# Antibody binding to an Hpt domain-containing protein

The target was an Hpt domain-containing protein from Hyphomicrobiales: MLIHASFGAPELSSRIGDRHLAEEEHMAKNSAPAIPADETAPVDLAHLHRYTLGNAALDKEVLDLFRQTAPGYLDGLRSADESKAWVEAAHALKGSARAIGAWKVGLIAERLERLPGGPAGVEKPGLIEELAAALAVVDRFIAVLPAPD

The starting antibody Fv, numbered sequentially along each chain: VH: DVQLQESGPSLVKPSQTLSLTCSVTGDSIEFDSWSWIRKFPGNRLEYMGYVLFFGLTYYNPSLKSRISITRDTSKNQYYLDLNSVTTEDTATYYCANNYDGYWGQGTLVTVSA VL: DIVLTQSPATLSVTPGNSVSLSCRASQSVINILHWYQQKSHESPRLLIKAASTRESGIPSRFSGSGSGTDFTLSINSVETEDFGMYFCQQSKESPPTFGGGTKLEIK

Modelled complex:
Amino acid sequence: MLIHASFGAPELSSRIGDRHLAEEEHMAKNSAPAIPADETAPVDLAHLHRYTLGNAALDKEVLDLFRQTAPGYLDGLRSADESKAWVEAAHALKGSARAIGAWKVGLIAERLERLPGGPAGVEKPGLIEELAAALAVVDRFIAVLPAPD
Amino acid sequence: DVQLQESGPSLVKPSQTLSLTCSVTGDSIEFDSWSWIRKFPGNRLEYMGYVLFFGLTYYNPSLKSRISITRDTSKNQYYLDLNSVTTEDTATYYCANNYDGYWGQGTLVTVSA
Amino acid sequence: DIVLTQSPATLSVTPGNSVSLSCRASQSVINILHWYQQKSHESPRLLIKAASTRESGIPSRFSGSGSGTDFTLSINSVETEDFGMYFCQQSKESPPTFGGGTKLEIK
Repeated sequence: MLIHASFGAPELSSRIGDRHLAEEEHMAKNSAPAIPADETAPVDLAHLHRYTLGNAALDKEVLDLFRQTAPGYLDGLRSADESKAWVEAAHALKGSARAIGAWKVGLIAERLERLPGGPAGVEKPGLIEELAAALAVVDRFIAVLPAPD
Repeated sequence: DVQLQESGPSLVKPSQTLSLTCSVTGDSIEFDSWSWIRKFPGNRLEYMGYVLFFGLTYYNPSLKSRISITRDTSKNQYYLDLNSVTTEDTATYYCANNYDGYWGQGTLVTVSA
Repeated sequence: DIVLTQSPATLSVTPGNSVSLSCRASQSVINILHWYQQKSHESPRLLIKAASTRESGIPSRFSGSGSGTDFTLSINSVETEDFGMYFCQQSKESPPTFGGGTKLEIK
């Protein structure tokens, strides 16, 4: 039921209509294998492949680096007690999540970056739990991806 | 919004290293894909390579032993070094953000004795 | 490397008429094919991405179609500002490659 996303710079919030459902176009289904655009998946692999300009080995390397670095940004958000450290950790997670196509992580990181009160914000505990859950989903998704050639 | 500007020498001698700078304004380079592309006389375009977050790089195999792309996120700049140039490296060199399709204006580099 | 062959090399047209530019890939690029315009003394400008998605700010007279190995850029009612070079580019596989270009010129 997934529909090819427009490349006209969609933001996650503007594209959450779930899912045309139909799909991927029937021509795409009959072509050589493609990385389907799936903005509801934990990682949008079509976006990632475009980001690496068609380099499957780099797709893997970028995903591995995200898995290595994202926990540190999460820990930084949990422990930050001043605005600069808070914004830097949220900004880094937002940027790296959007680079790989982890749209949900990117949205939560953006909300954290802009959170009223920052590290002292009332909504911090709930958003941190949402972020941790979204990151765990991304981590499991990456862990089961097939290795490139 | 986002603007890219190439800078560097317009004339380089054979066997030297061609070094160019791309200065980016209007957004951070930290997480996007940033490339060097060149256009030869006769309108042929060639992707030279690109740099991603954490400094990951890709180089076109045709250039792999001669090319280096690096960045300095604190200056919001990224760089091209092309070693051991010959007259066949004479081209207009562009920096570009590939995902959004923004290109610099290009800089002509002539390799001549 | 995936070779992109553009035809014709030069296309002469009277403003107001419509044209189609061809790009053929040496192997399938699915829909991961982009179109650029480059006017004299300007940098390339992205027109169409992913075969058919028009970039923001690009006039509706430009449209792209095709998949697999055969792609077309159509320009309906060509305007004088449209003359210049047109390149296709694939990013299905590394290295990304460009076609040789089609020059669109006034008839």

All structures and binding effects described here came from a prediction model, not from laboratory measurement.

Variant 1. With heavy Asp32Ile, in CDR-H1, computed binding went down. Both side chains only grazed target Tyr51, so the hydrophobic replacement found nothing new to cover. The binder moved, and light Ile30 left target Ala34, but the contacts did not clearly explain the decline.

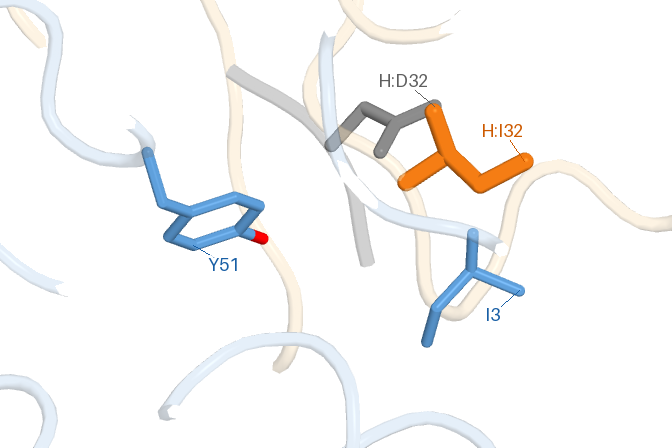
Heavy Asp32Ile near target Ile3 and Tyr51, with the old side chain gray, the new one orange and target residues blue. The close-ups each come from a single predicted structure, whose polar contacts are dashed; the discussion ignores those that don't recur across predictions.

Variant 2. Heavy Phe53Gly in CDR-H2 and light Glu93Asp in CDR-L3 together came out behind in the prediction. The phenylalanine had lain against target Tyr51, Val62, Ser96, Ala99 and Ile100, whereas glycine kept only the backbone hydrogen bond to Tyr51. Light position 93 stayed peripheral, so emptying a largely hydrophobic site was the likelier cause.

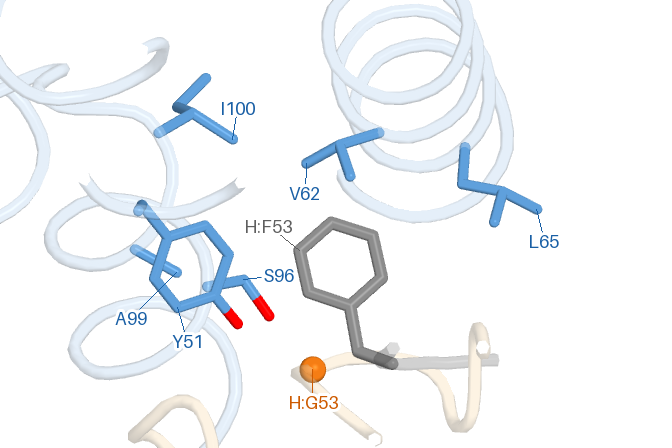
Heavy Phe53Gly with target Tyr51, Val62, Ser96, Ala99 and Ile100.

Variant 3. After heavy Leu52Tyr, in CDR-H2, the modelled interface deteriorated. Leucine had touched target Tyr51 and Leu58. Tyrosine gave up Leu58, reached Thr52 and Val62, and hydrogen-bonded to the Ala99 backbone. However, heavy Phe53 lost its bond to target Tyr51 and its contact with Val62, suggesting that the larger ring displaced its neighbor.

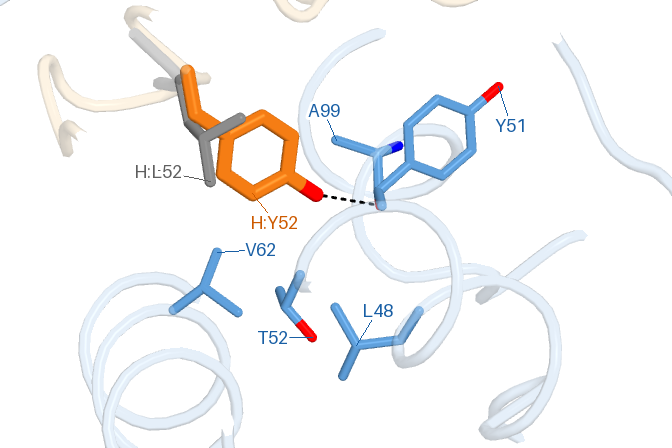
Heavy Leu52Tyr with target Tyr51, Thr52, Val62 and Ala99, the old binder overlaid on the new pose.

Variant 4. Two CDR-H2 edits, heavy Tyr50Trp and Phe54Leu, proved inferior by the score. Tryptophan still met target Leu53 and Leu58 but lacked the tyrosine's hydrogen bond to the Thr52 backbone. The smaller Leu54 retained target Leu65 but no longer reached Thr69. Either loss could have mattered.

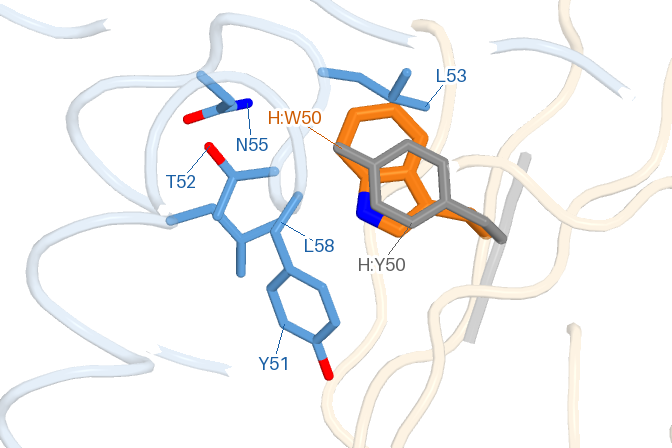
Heavy Tyr50Trp with target Thr52, Leu53 and Leu58.

Variant 5. Heavy Phe31Trp in CDR-H1 was paired with light Ser94Ala in CDR-L3, and computed binding went up. Like phenylalanine, tryptophan rested against target Ala92, Gly95 and Ser96 and bonded to Tyr51 through its backbone. Alanine gave up serine's hydrogen bond to the target Leu53 backbone but kept the backbone bond to Gly54 and the contact with Asn55. The broader ring may have covered the small helical residues better, although neither edit was tested alone. Both entered the running best.

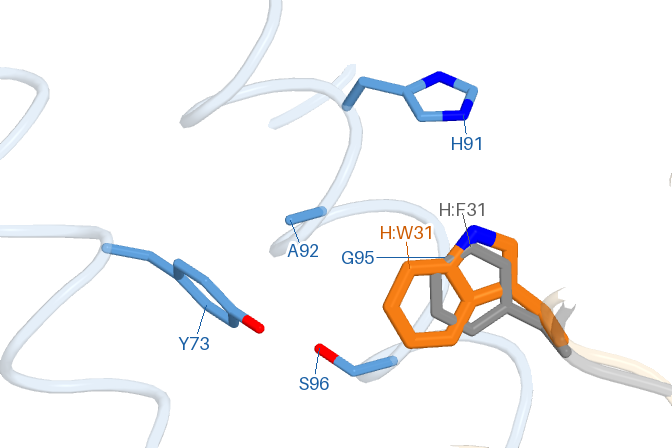
Heavy Phe31Trp with target Ala92, Gly95 and Ser96, the old binder overlaid on the new pose.

Variant 6. The reversion heavy Trp31Phe, combined with light Pro96Leu in CDR-L3, fell far behind in the prediction. The smaller ring lost target Ala92. Leucine touched target Leu53 as proline had, but light Ser91 lost its backbone bond to target Gly54. Proline may have held the loop in shape for that bond, though the reversion could also have contributed.

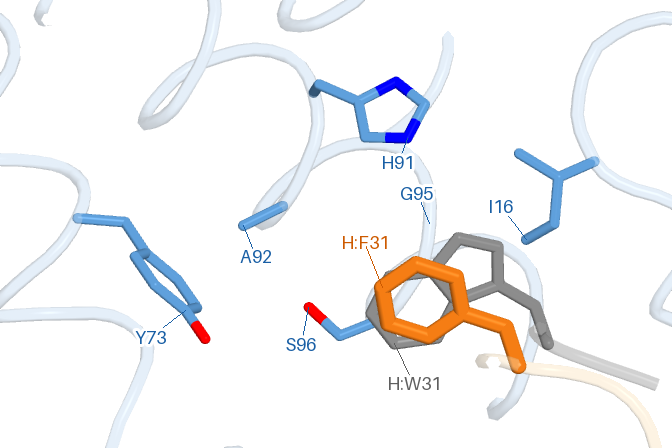
Heavy Trp31Phe with target Ala92, Gly95 and Ser96.

Variant 7. Heavy Tyr99Phe, in CDR-H3, was superior by the score and joined the running best. The ring stayed against target His47 and Arg50, lost a hydrogen bond to Arg50 and newly touched Arg19. The hydroxyl was apparently dispensable, perhaps because burying a polar group can cost more than it repays.

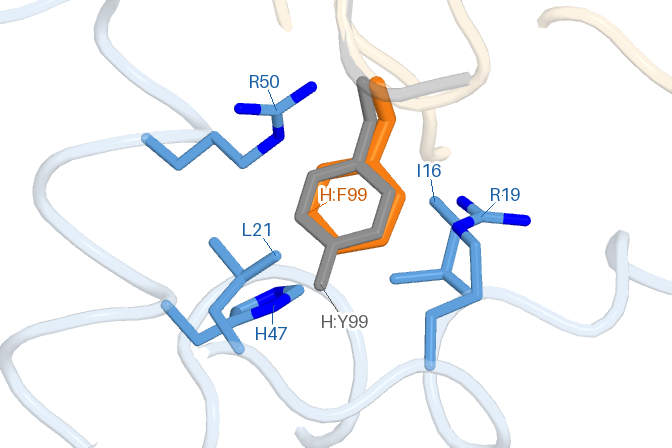
Heavy Tyr99Phe with target Arg19, His47 and Arg50, the old binder overlaid on the new pose.

Variant 8. With heavy Leu52Phe and light Glu93Thr, the modelled interface deteriorated sharply. Phenylalanine added target Thr52 and Val62 to leucine's contacts, while light position 93 went from marginal contact to nothing steady. Heavy Phe53 again lost its bond to target Tyr51, along with its Leu65 and Ser96 contacts. Both aromatics tried at heavy position 52 thus seemed to crowd this neighbor.

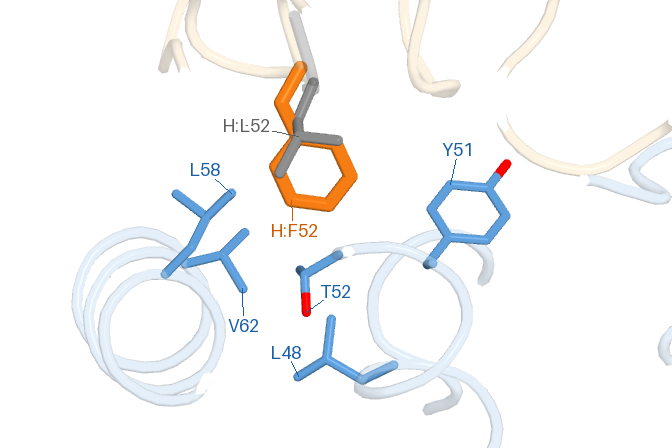
Heavy Leu52Phe with target Tyr51, Thr52, Leu58 and Val62, the old binder overlaid on the new pose.

Variant 9. Heavy Glu30Tyr in CDR-H1 and heavy Phe53Leu left computed binding about level. Where glutamate had made no steady contact, tyrosine touched target Gly95 and hydrogen-bonded to Ser96. Leucine kept the backbone bond to target Tyr51 but withdrew from Val62, Leu65, Ala99 and Ile100, and heavy Trp31 lost target Ala92 and Ser96. Gains and losses may have cancelled, and neither edit was kept.

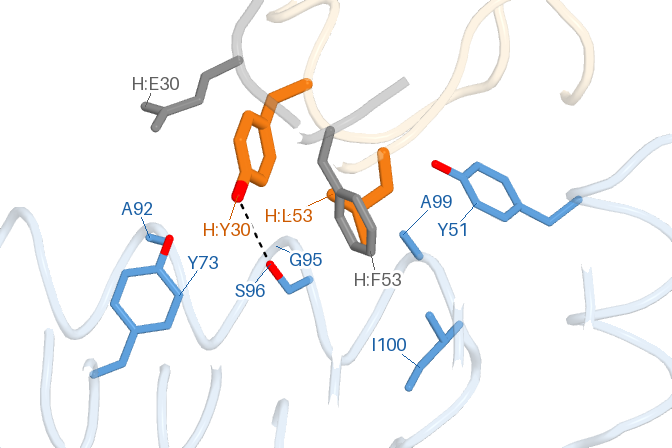
Heavy Phe53Leu and Glu30Tyr with target Tyr51, Gly95, Ser96, Ala99 and Ile100.

Variant 10. Light Ile32Phe in CDR-L1 and light Lys49Glu in the framework came out ahead in the prediction. Isoleucine had only brushed target His49, whereas phenylalanine settled against both His49 and Ile35. Lysine had placed a positive charge near target Arg50, and glutamate formed a salt bridge there instead. Light His34 also gained contact with that arginine. Added packing and complementary charge were both plausible contributors, and the pair became part of the running best.

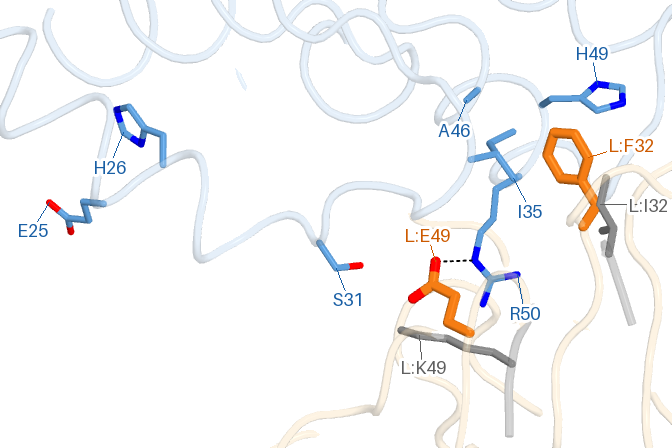
Light Lys49Glu and Ile32Phe with target Ile35, His49 and Arg50.

Variant 11. Under heavy Ser35Tyr, in CDR-H1, and light Thr53Gln, in CDR-L2, computed binding went down steeply. Tyrosine pressed against target Leu53, which serine had scarcely reached, while heavy Asn98 lost its contact there. Glutamine merely skimmed target Leu12 and Ala28, where threonine had made no steady contact. Crowding around target Leu53 was a possible cause.

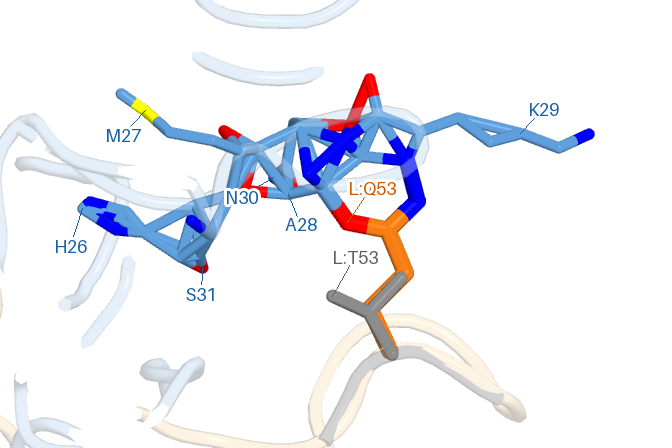
Light Thr53Gln near target Met27, Ala28 and Lys29, the old binder overlaid on the new pose.

Variant 12. Light Phe32Met and light Lys92His, the latter in CDR-L3, were inferior by the score. Methionine lost the ring's contacts with target Ile35 and His49, and histidine failed to keep lysine's backbone hydrogen bond to His49. Light His34 also left target Arg50. Together, the edits appeared to loosen the light chain's hold on this patch.

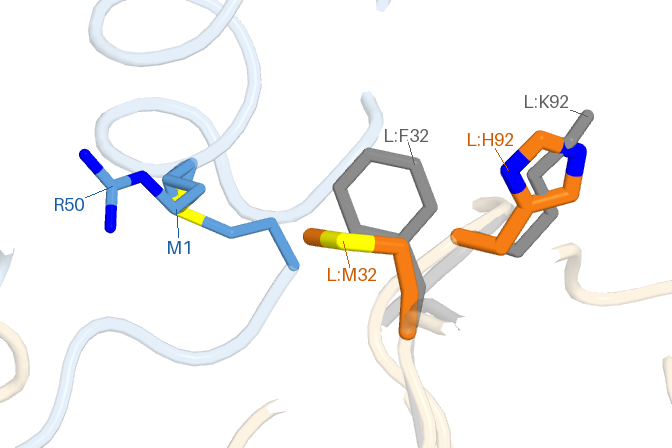
Light Phe32Met and Lys92His with target Met1 and Arg50, the old binder overlaid on the new pose.

Variant 13. Heavy Ser33Leu in CDR-H1, with light Ser91Arg in CDR-L3, finished far behind in the prediction. Leucine touched target Tyr51, Thr52 and Leu53 but could not make serine's hydrogen bond to the Tyr51 backbone. Heavy Phe53 also lost its bond to that tyrosine. Arginine preserved serine's contacts with target Leu53 and Gly54, though both edits added bulk where there was probably little room.

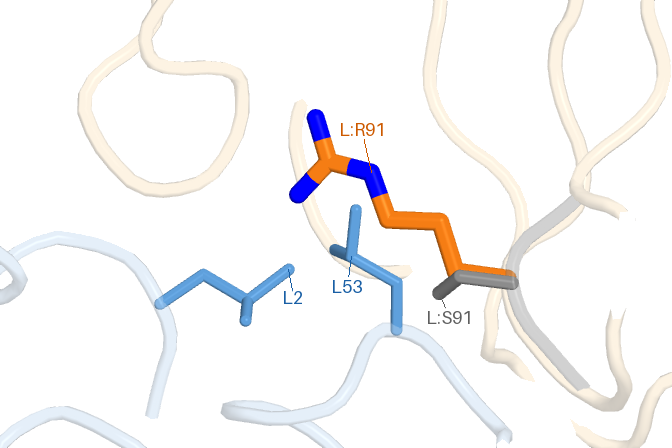
Light Ser91Arg with target Leu2 and Leu53, the old binder overlaid on the new pose.

Variant 14. When heavy Ser33Gly was combined with heavy Phe53Pro, the modelled interface deteriorated greatly. Both positions lost their hydrogen bonds to target Tyr51: glycine has no hydroxyl, and proline has no backbone NH. Proline also surrendered the ring's extensive packing and only grazed target Ala99. These losses plausibly acted together.

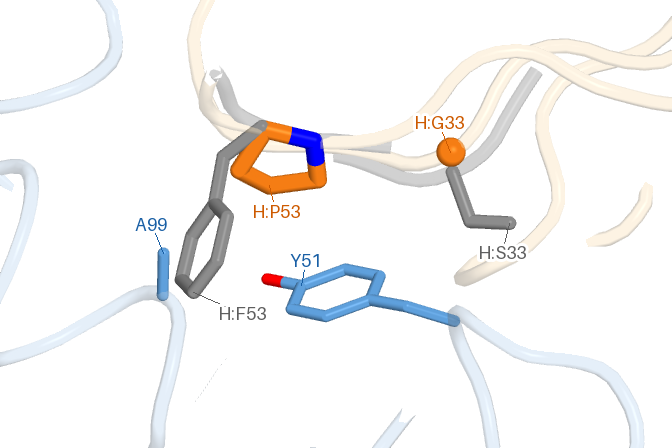
Heavy Phe53Pro and Ser33Gly with target Tyr51 and Ala99, the old binder overlaid on the new pose.

The best design overall was variant 10, which carried heavy Phe31Trp and Tyr99Phe and light Ile32Phe, Lys49Glu and Ser94Ala. It came out far ahead of the start in the prediction, with a confidently modelled interface.

Its sequence was: VH: DVQLQESGPSLVKPSQTLSLTCSVTGDSIEWDSWSWIRKFPGNRLEYMGYVLFFGLTYYNPSLKSRISITRDTSKNQYYLDLNSVTTEDTATYYCANNFDGYWGQGTLVTVSA VL: DIVLTQSPATLSVTPGNSVSLSCRASQSVINFLHWYQQKSHESPRLLIEAASTRESGIPSRFSGSGSGTDFTLSINSVETEDFGMYFCQQSKEAPPTFGGGTKLEIK

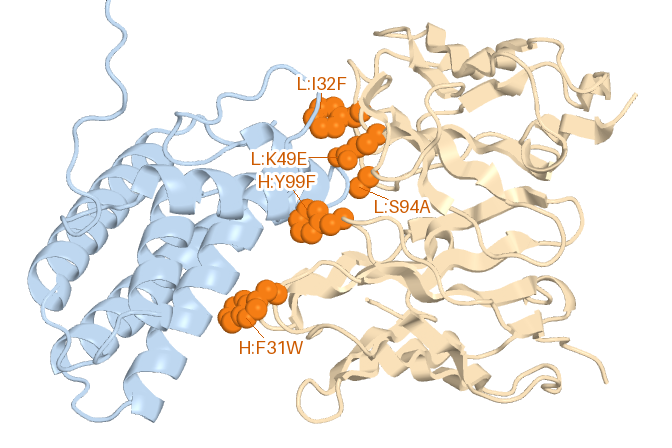
The final complex, with the target pale blue, the binder pale orange and side chains that differ from the start as orange spheres.

The predictions favored a binder that surrounded target Tyr51 with hydrogen bonds from heavy Ser33 and the backbones of heavy Trp31 and Phe53. They favored aromatic rings over the neighboring helices: heavy Trp31 on target Ala92, Gly95 and Ser96, heavy Phe53 toward Val62, Ala99 and Ile100, and heavy Phe99 on His47. Heavy Tyr50 bonded to the target Thr52 backbone, while heavy Phe54 and Leu56 covered target Leu65. On the light chain, the preferred combination was a ring at position 32 against target Ile35 and His49 and an acid at position 49 facing Arg50, with Ser91, Ala94 and Pro96 cradling target Leu53 and Gly54.

Subject to the ambiguity of paired edits, the predictions argued against aromatics at heavy 52, extra bulk around target Leu53, glycine or proline at heavy 53, and replacing the serine at heavy 33. New contacts generally did not pay when they came at the expense of the hydrogen bonds to target Tyr51.